The target is oligoribonuclease, with this sequence: MSADLPNLIWVDCEMTGLDIQSDALVEIAVLVTDAQLNVLGEGIDLVIKCDPAKLNNMQQVVIDMHTNSGLINEIPNGTTLEKADQAIINYLKKYAPAEGKSPLAGNSVYVDRAFIARDLPLLNKYLHYRTIDVSTIKELARRWHPKTYFAAPAKDGNHRALGDIRDSIAELDYYRSAIFIP

The starting nanobody, numbered sequentially like the target, is: QVQLQESGGGLVQAGGSLRLSCTVSGRTSSGGYLGWFRQAAGKGREFVAAMSWSGDKTYHTDSVKGRFTISKDSAKNTMYLQMNSLKPEDTAVYYCAHIYDLLRAEIFGLDNNWGQGTQVTVSS

Predicted starting complex, target first:
């Protein structure tokens, strides 16, 4: 692969729900890899405070998920969207300095992109428009390489965003070696 | 990822009972949820029930509360959905899943590990 391929910006978001009109972003993590999926740096993970009314209106399954992960207790002391946006850019200038060139990577990452576009305008502008969505690769593997799909390693997700990113990277790396031609 | 195999579907009269099984194999971890979704003809998949991996929390959609019970036999690596007082509107293909993000599970299920499904048909 050419040395001039941009690094990948991996993101995972946690929300109060998935309704872009009414739900809040409450955690974002960012981690950078090179084009070969080698992790660069340790990433950044930011808890974002939101209107208490949005916390009170979450579906019970969402309350239980954030309670189990510990996130629910961190949200009241979280940072603001504006401070999170700037902190992410400062991190990215270090590890993905080619502004506007790096694709957004993750699992079902169009959901994350929608919240980023609404809430994090600096990050949104910093990203290239293309995405690398591991869910797409997994969907195709389910259809075209089912033995490979079913043999995929177990994920150790704990619903805290950096750990979930590392799982997504490992998942993509599995599919690269299992079904892509070198 | 985990591998999931459903069984126990079939035809049953309204008011009857059916127990679905989901055998879980492959490498497993202590995270996430095991659950059931269903898809009626012409509709999207909808959540039915889930339990935490540890088994200490269960969730049921309102339309099945009191009628369906999710449980797990860890010795057999098998999850069950006991369906009582079945209604024609319960007719669907039922899927078991390993769910890492229960919030996103109802949108696509693209991030979940799914079984192939088992048909349940409830006649009037």
């Amino acid at each position: 692969m050419s040395a001039d391929l941009p690094n990948l910006i991996w993101v995972d978001c946690e929300m109060t729900g998935l309704d872009i009109q009414s739900d809040a972003l409450v955690e974002i993590a960012v981690l950078v890899t090179d084009a070969q999926l080698n992790v660069l740096g340790e990433g950044i993970d930011l808890v974002i405070k939101c209107d208490p009314a949005k916390l009170n209106n979450m579906q019970q399954v969402v309350i239980d998920m954030h309670t189990n992960s510990g996130l629910i207790n961190e949200i009241p002391n979280g940072t603001t969207l504006e401070k999170a946006d700037q902190a992410i850019i400062n991190y990215l200038k270090k590890y993905a300095p080619a502004e506007g060139k790096s694709p957004l990577a993750g699992n079902s990452v169009y959901v994350d992109r929608a919240f980023i576009a609404r809430d994090l305008p600096l990050l949104n502008k910093y990203l290239h428009y293309r995405t690398i969505d591991v869910s797409t690769i997994k969907e195709l593997a389910r259809r075209w390489h089912p033995k490979t799909y079913f043999a995929a390693p177990a994920k150790d997700g704990n619903h805290r965003a950096l750990g979930d990113i590392r799982d997504s990277i490992a998942e993509l790396d599995y599919y690269r070696s299992a079904i892509f031609i070198p | 990822q985990v591998q999931l195999q459903e069984s126990g579907g079939g035809l049953v009269q309204a008011g009857g009972s059916l127990r679905l099984s989901c055998t879980v194999s492959g490498r497993t971890s202590s995270g996430g949820y095991l659950g059931w979704f269903r898809q009626a003809a012409g509709k999207g998949r909808e959540f039915v029930a889930a339990m935490s991996w540890s088994g200490d929390k269960t969730y049921h959609t309102d339309s099945v509360k009191g009628r369906f019970t999710i449980s797990k036999d860890s010795a057999k690596n098998t999850m069950y959905l006991q369906m009582n007082s079945l209604k024609p509107e319960d007719t669907a293909v039922y899927y078991c899943a390993h769910i890492y993000d229960l919030l996103r599970a109802e949108i696509f299920g693209l991030d979940n590990n799914w079984g192939q499904g088992t048909q349940v048909t409830v006649s009037s």

Every structure and binding outcome here comes from computation, and nothing was measured.

The binder's Tyr59, in CDR2, rests against the target's helical Val61 and Asp64 and hydrogen-bonds to the latter. What happens when Y59A removes its ring? The edit is predicted to boost binding, and this variant becomes the reference. Ala59 still touches Asp64, while the binder's Tyr33 and Lys57 reach the target's Asn68 and its His60 backbone bonds to Asp64. Although the binder's Arg104 loses contact with the target's Asp12 and Leu18, the smaller residue probably lets this face settle against the helix.

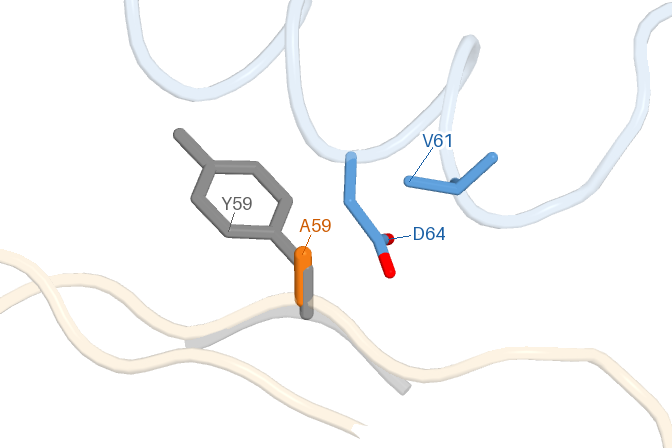
Y59A near Val61 and Asp64, with the old binder laid onto the new pose, the old side chain gray, the new one orange and target residues blue. In every panel, a dashed line is a polar contact in that particular model; a bond that most other predictions lack is treated as absent in the text.

The binder's Asp101, in CDR3, has no consistent partner on the target. Does neutralizing it with D101N matter? Computed binding goes up, and the edit is kept. Asn101 only grazes the target's Met65, but the binder's Gly31 gains a backbone bond to the target's Asp156, and its Leu103 meets the target's Met15. Shedding a negative charge near an acidic region may be what helps.

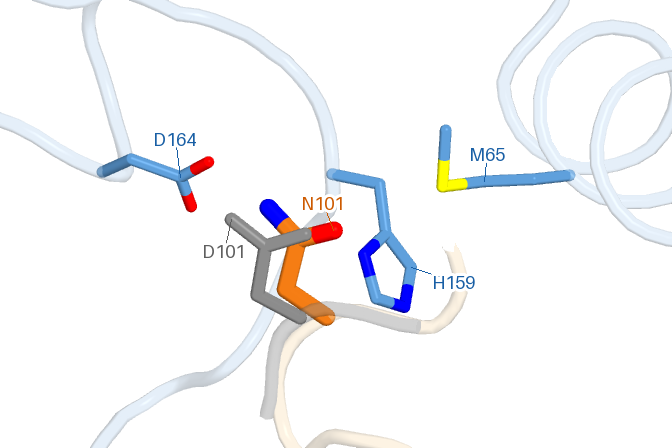
D101N with the target's Met65, His159 and Asp164.

In this reference, Arg104 of CDR3 forms salt bridges with the target's Asp12, once again, and Asp112, and bonds to the Cys13 backbone. How does R104S fare? It is far inferior by the score, and no reliable pose emerges. Serine presumably lacks the reach and charge to engage those carboxylates.

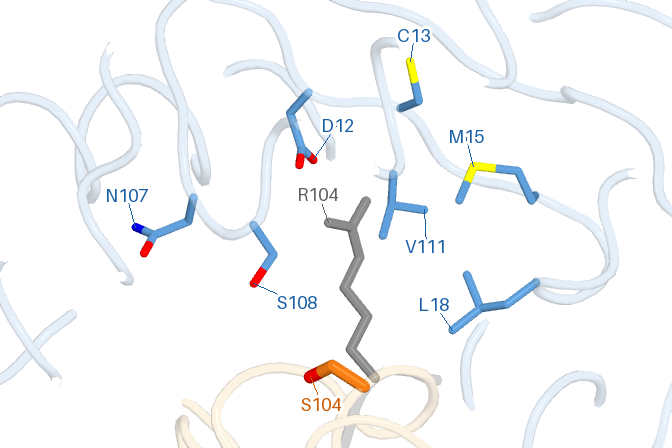
R104S among target residues including Asp12, Cys13 and Asn107.

Thr58 in CDR2 bonds through its backbone to the target's Asn68. What does a long, charged side chain do here, in T58K? Computed binding hardly moves, so the reference stands. Lys58 just brushes the target's Asp64 and Asn68, suggesting that this side chain contributes little.

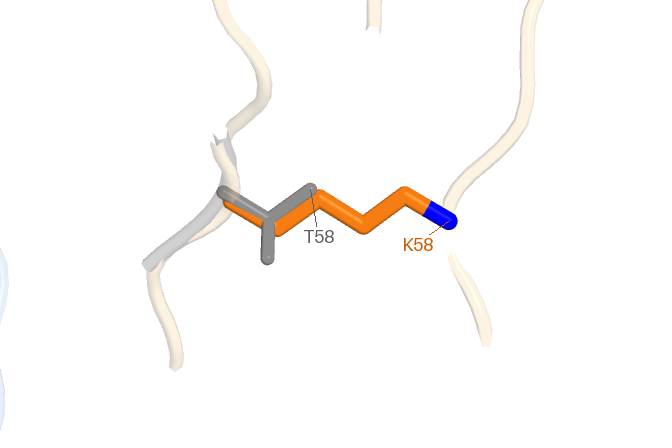
T58K, with no target residue near enough to draw.

In CDR3, Phe108 lies against the target's Ser108 and Tyr110, while the binder's Leu110 touches the target's Glu139 and makes a backbone bond to Tyr149. What comes of F108H+L110W? The variant is about level by the score and is not adopted. His108 hydrogen-bonds to the target's Ser108, and Trp110 spreads across its Lys138, Glu139 and Arg142, bonding to Glu139. The binder's Arg104 gains a bond to the target's Asn107 backbone, but its Gly31 loses the one to Asp156, so gains and losses may cancel.

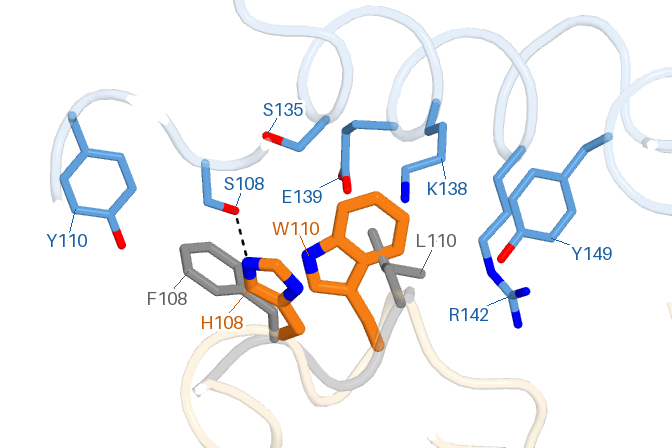
F108H+L110W with target residues including Ser108, Tyr110, Lys138, Glu139 and Arg142.

Glutamine is longer than serine and can donate hydrogen bonds. With R104Q, can it stand in for the binder's arginine at the target's Asp12, Asp112 and Cys13? The edit is predicted to diminish binding sharply, leaving the pose uncertain. A neutral amide apparently cannot replace the charged group.

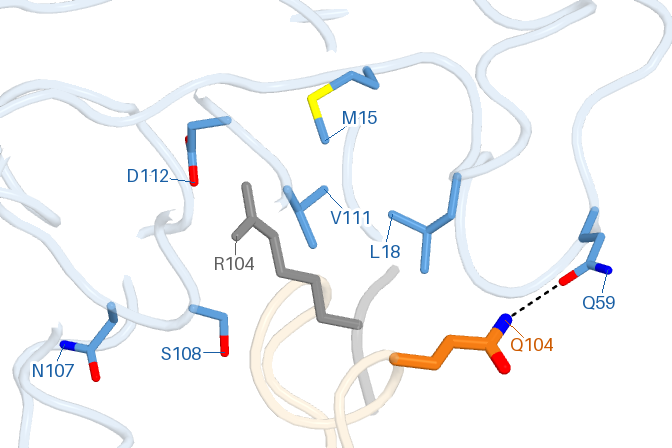
R104Q with target residues including Leu18, Asn107 and Asp112.

And what about R104K, which offers those same target residues an amine? Predicted binding is essentially unchanged, and arginine stays. Lys104 keeps the Asp12 salt bridge and the Cys13 backbone bond, though not the bridge to Asp112. A positive charge on a long side chain seems to be the main requirement.

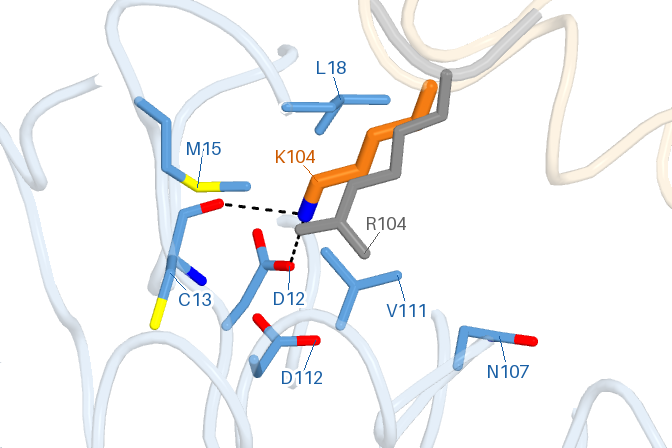
R104K with target residues including Asp12, Cys13 and Asp112.

Ser30 in CDR1 skims the target's Ala154 and Lys155, and Leu102 in CDR3 sits against its Val61 and Met65. Where does S30D+L102V lead? Computed binding goes down steeply, with no dependable pose. Valine may be too short for the helix, or the new aspartate may be repelled by the target's nearby Asp156; the pair cannot separate these explanations.

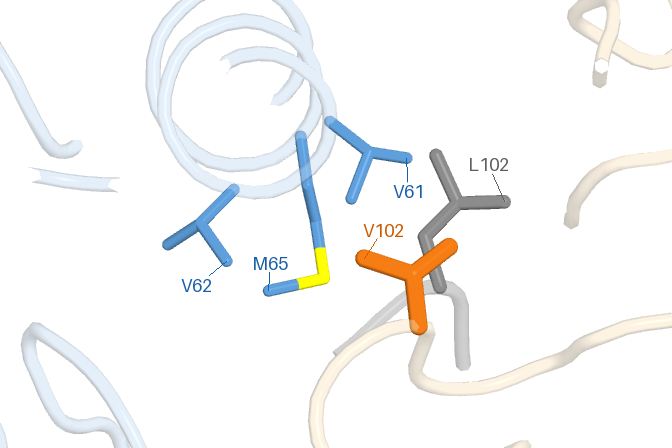
The L102V edit with the target's Val61, Val62 and Met65.

The binder's Asn101 lightly touches the target's Met65, and Asp111, also in CDR3, forms a salt bridge with the target's Lys138. What if N101D+D111R changes both charges? The variant is much inferior by the score and cannot be placed with confidence. Earlier designs held a pose with Asp101, so suspicion falls mainly on Arg111, which would face a like charge in Lys138.

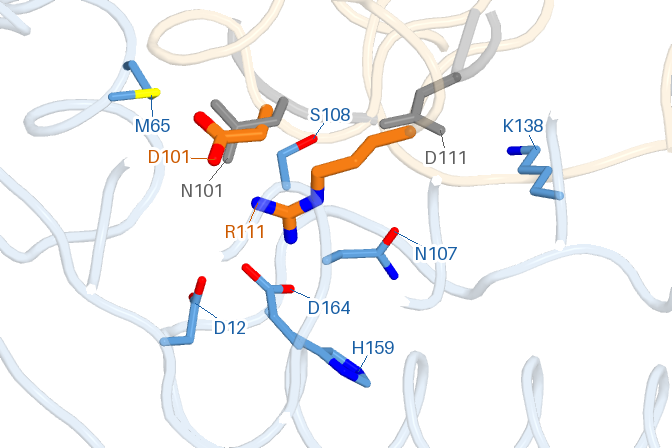
N101D+D111R with target residues including Met65, Lys138 and Asp164.

Leu102 of the binder contacts the target's Val61 and Met65, and Ile107, further along CDR3, contacts the target's Leu18. How does L102I+I107A compare with the reference? It is predicted to diminish binding greatly. Ile102 keeps only faint contact with its partners, and Ala107 has no steady contact. The binder's Asp62 gains a bond to the target's Gln60 backbone, but its Gly31 loses Asp156. Poorer hydrophobic packing is the likely cause, at either position or both.

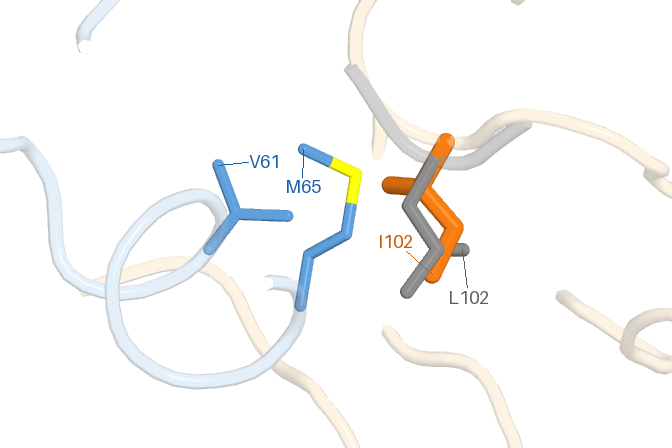
The L102I edit with the target's Val61 and Met65.

R104H+L110Y puts rings in place of the binder's arginine, which engages the target's Asp12, Asp112 and Cys13, and its leucine, which meets the target's Glu139 and Tyr149. What is the effect? Computed binding goes down a long way. His104 merely brushes the target's Met15, Leu18 and Ser108. The new tyrosine bonds to Ser108 and touches Ser135, while the binder's Phe108 loses Ser108. Missing salt bridges would fit the serine and glutamine results, although the tyrosine may also contribute.

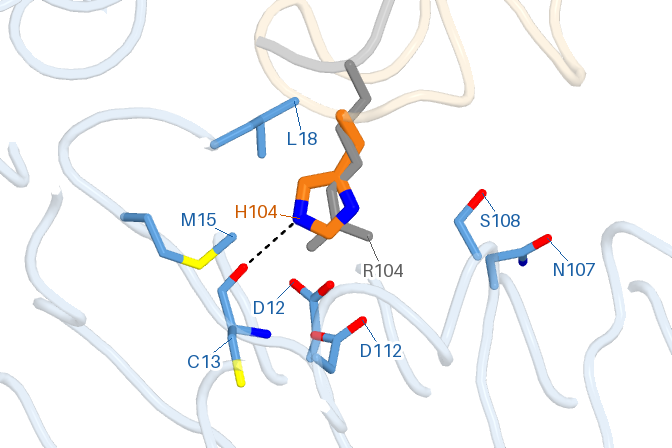
The R104H edit with target residues including Asp12, Met15, Leu18 and Ser108.

Gly31 in CDR1 makes backbone-to-backbone bonds with the target's loop residues Lys155 and Asp156. What does adding a side chain through G31N do? The variant is far inferior by the score, with no trustworthy pose. This close pairing probably depends on glycine's small size or its backbone flexibility.

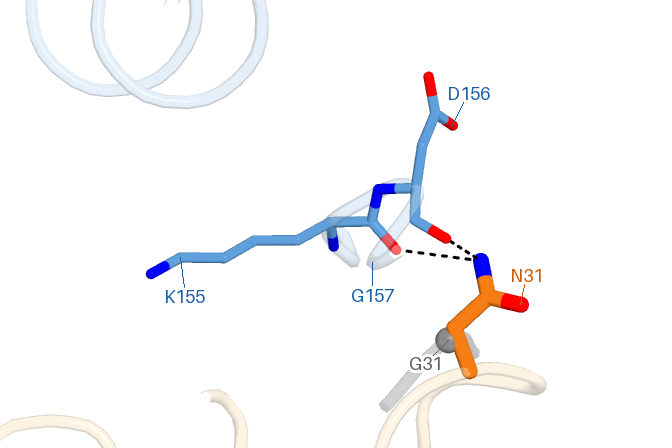
G31N with the target's Lys155, Asp156 and Gly157.

The binder's Ala59 sits against the target's Asp64. How does A59N, with a possible hydrogen-bond donor for that acid, turn out? Computed binding drops heavily, and the pose becomes unreliable. Asparagine may crowd the close fit that alanine allows. Size cannot be the whole story, since the larger tyrosine held a pose in the starting design.

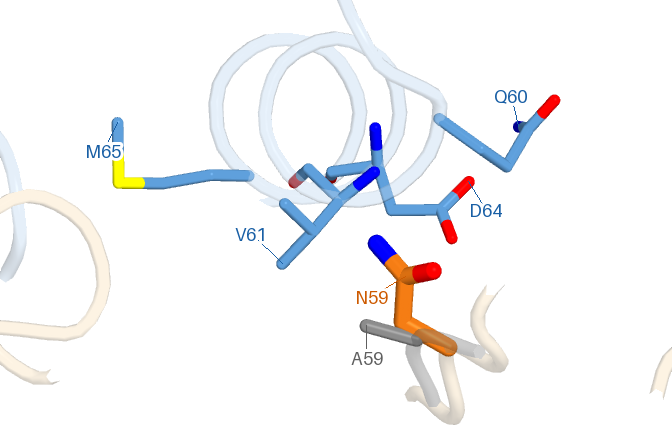
A59N laid onto the earlier design's pose, with the target's Gln60, Val61, Asp64 and Met65.

Ser52 in CDR2 makes no lasting contact, while the binder's Phe108 leans on the target's Ser108 and Tyr110. What follows from S52T+F108D? The pair is predicted to boost binding and forms the new reference. Thr52 grazes the target's Asn68, and Asp108 hydrogen-bonds to its Ser108. The binder's Gly32 pairs with the backbone of the target's Gly157, and Asn101 settles onto Met65. The binder's Arg104 trades the target's Cys13 backbone for that of Asn107, and Ile107 slips off Leu18. A small shift of the loops may explain the gain, but neither edit can be credited alone.

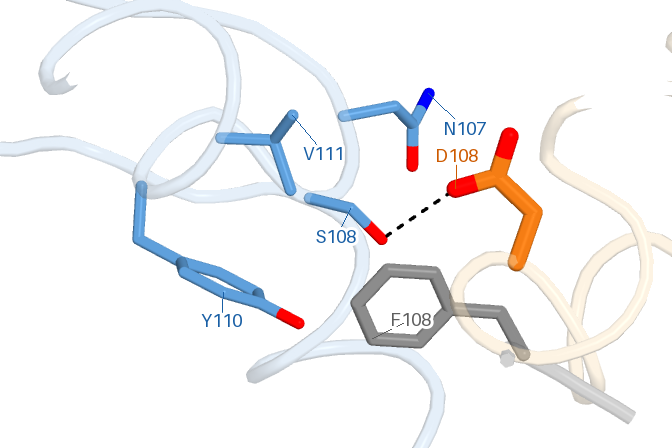
The F108D edit with the target's Asn107, Ser108, Tyr110 and Val111.

The binder's Ser30 now lightly touches the target's Lys155, Asp156 and Asn158. Lys57, in CDR2, lies on the target's Asn68 and bonds to its backbone. How does S30K+K57Q do? It is markedly inferior by the score. Lys30 only skims Asp156, and Gln57 stays against Asn68 without the hydrogen bond. That lost bond may matter, as may extra bulk in CDR1, but such modest contact changes do not fully explain the drop.

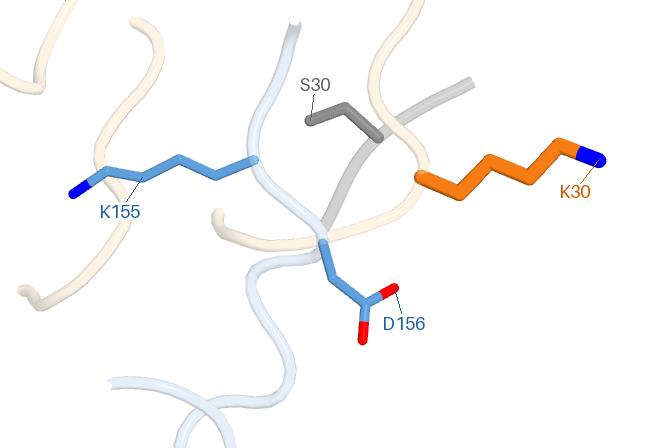
The S30K edit with the target's Lys155 and Asp156.

Neither Trp53 in CDR2 nor Ala105 in CDR3 has a steady contact with the target. Does W53V+A105V make a difference? Computed binding goes up, and both edits are carried forward. The valines make no steady contact either. However, the binder's Arg27 gains a bond to the backbone of the target's Ala152, and its Ser29 to those of Lys155 and Asp156. The binder's Arg104 loses its Asp112 salt bridge and a bond to the target's Ser108 backbone. The effect is presumably indirect, perhaps through loop shape.

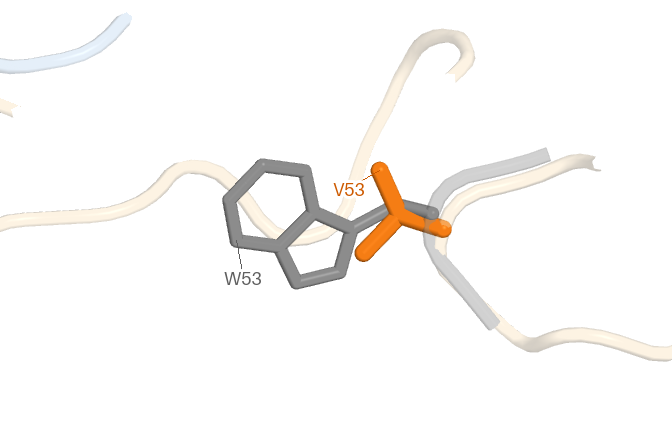
The W53V edit, with no target residue within drawing range.

The best design overall therefore carries S52T+W53V+Y59A+D101N+A105V+F108D. It is far superior to the start by the score, and its interface is predicted with confidence: QVQLQESGGGLVQAGGSLRLSCTVSGRTSSGGYLGWFRQAAGKGREFVAAMTVSGDKTAHTDSVKGRFTISKDSAKNTMYLQMNSLKPEDTAVYYCAHIYNLLRVEIDGLDNNWGQGTQVTVSS

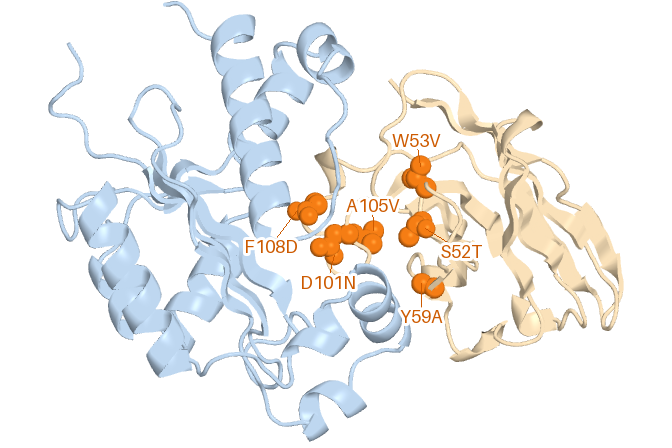
The whole final complex, with the target pale blue, the binder pale orange and side chains that differ from the start shown as orange spheres.

The predictions favor a binder that holds several patches of this target together. Along the target's Ala151 to Gly157, they favor hydrogen bonds to the backbone from the binder's Arg27, Ser29, Gly31, Gly32 and Tyr100, with glycine kept at 31. Against the helix bearing Val61, Asp64, Met65 and Asn68, they favor a small Ala59, a neutral Asn101 and hydrogen bonds from Tyr33 and Lys57. The binder's Leu102, Leu103 and Ile107 supply hydrophobic packing around the target's Val61, Met65 and Leu18.

Binder position 104 does best with arginine or lysine, although the final model shows it bonding only to the target's Asn107 backbone. An acid at binder position 111 complements the target's Lys138 and Lys155, despite the nearby Glu171, and position 108 need not be aromatic. The predictions argue against uncharged residues at 104 and asparagine at 31 or 59. On the weaker evidence of paired edits, they also discourage a positive charge at 111, charged residues at 30, and shortening or reshaping the hydrophobic side chains at 102 and 107.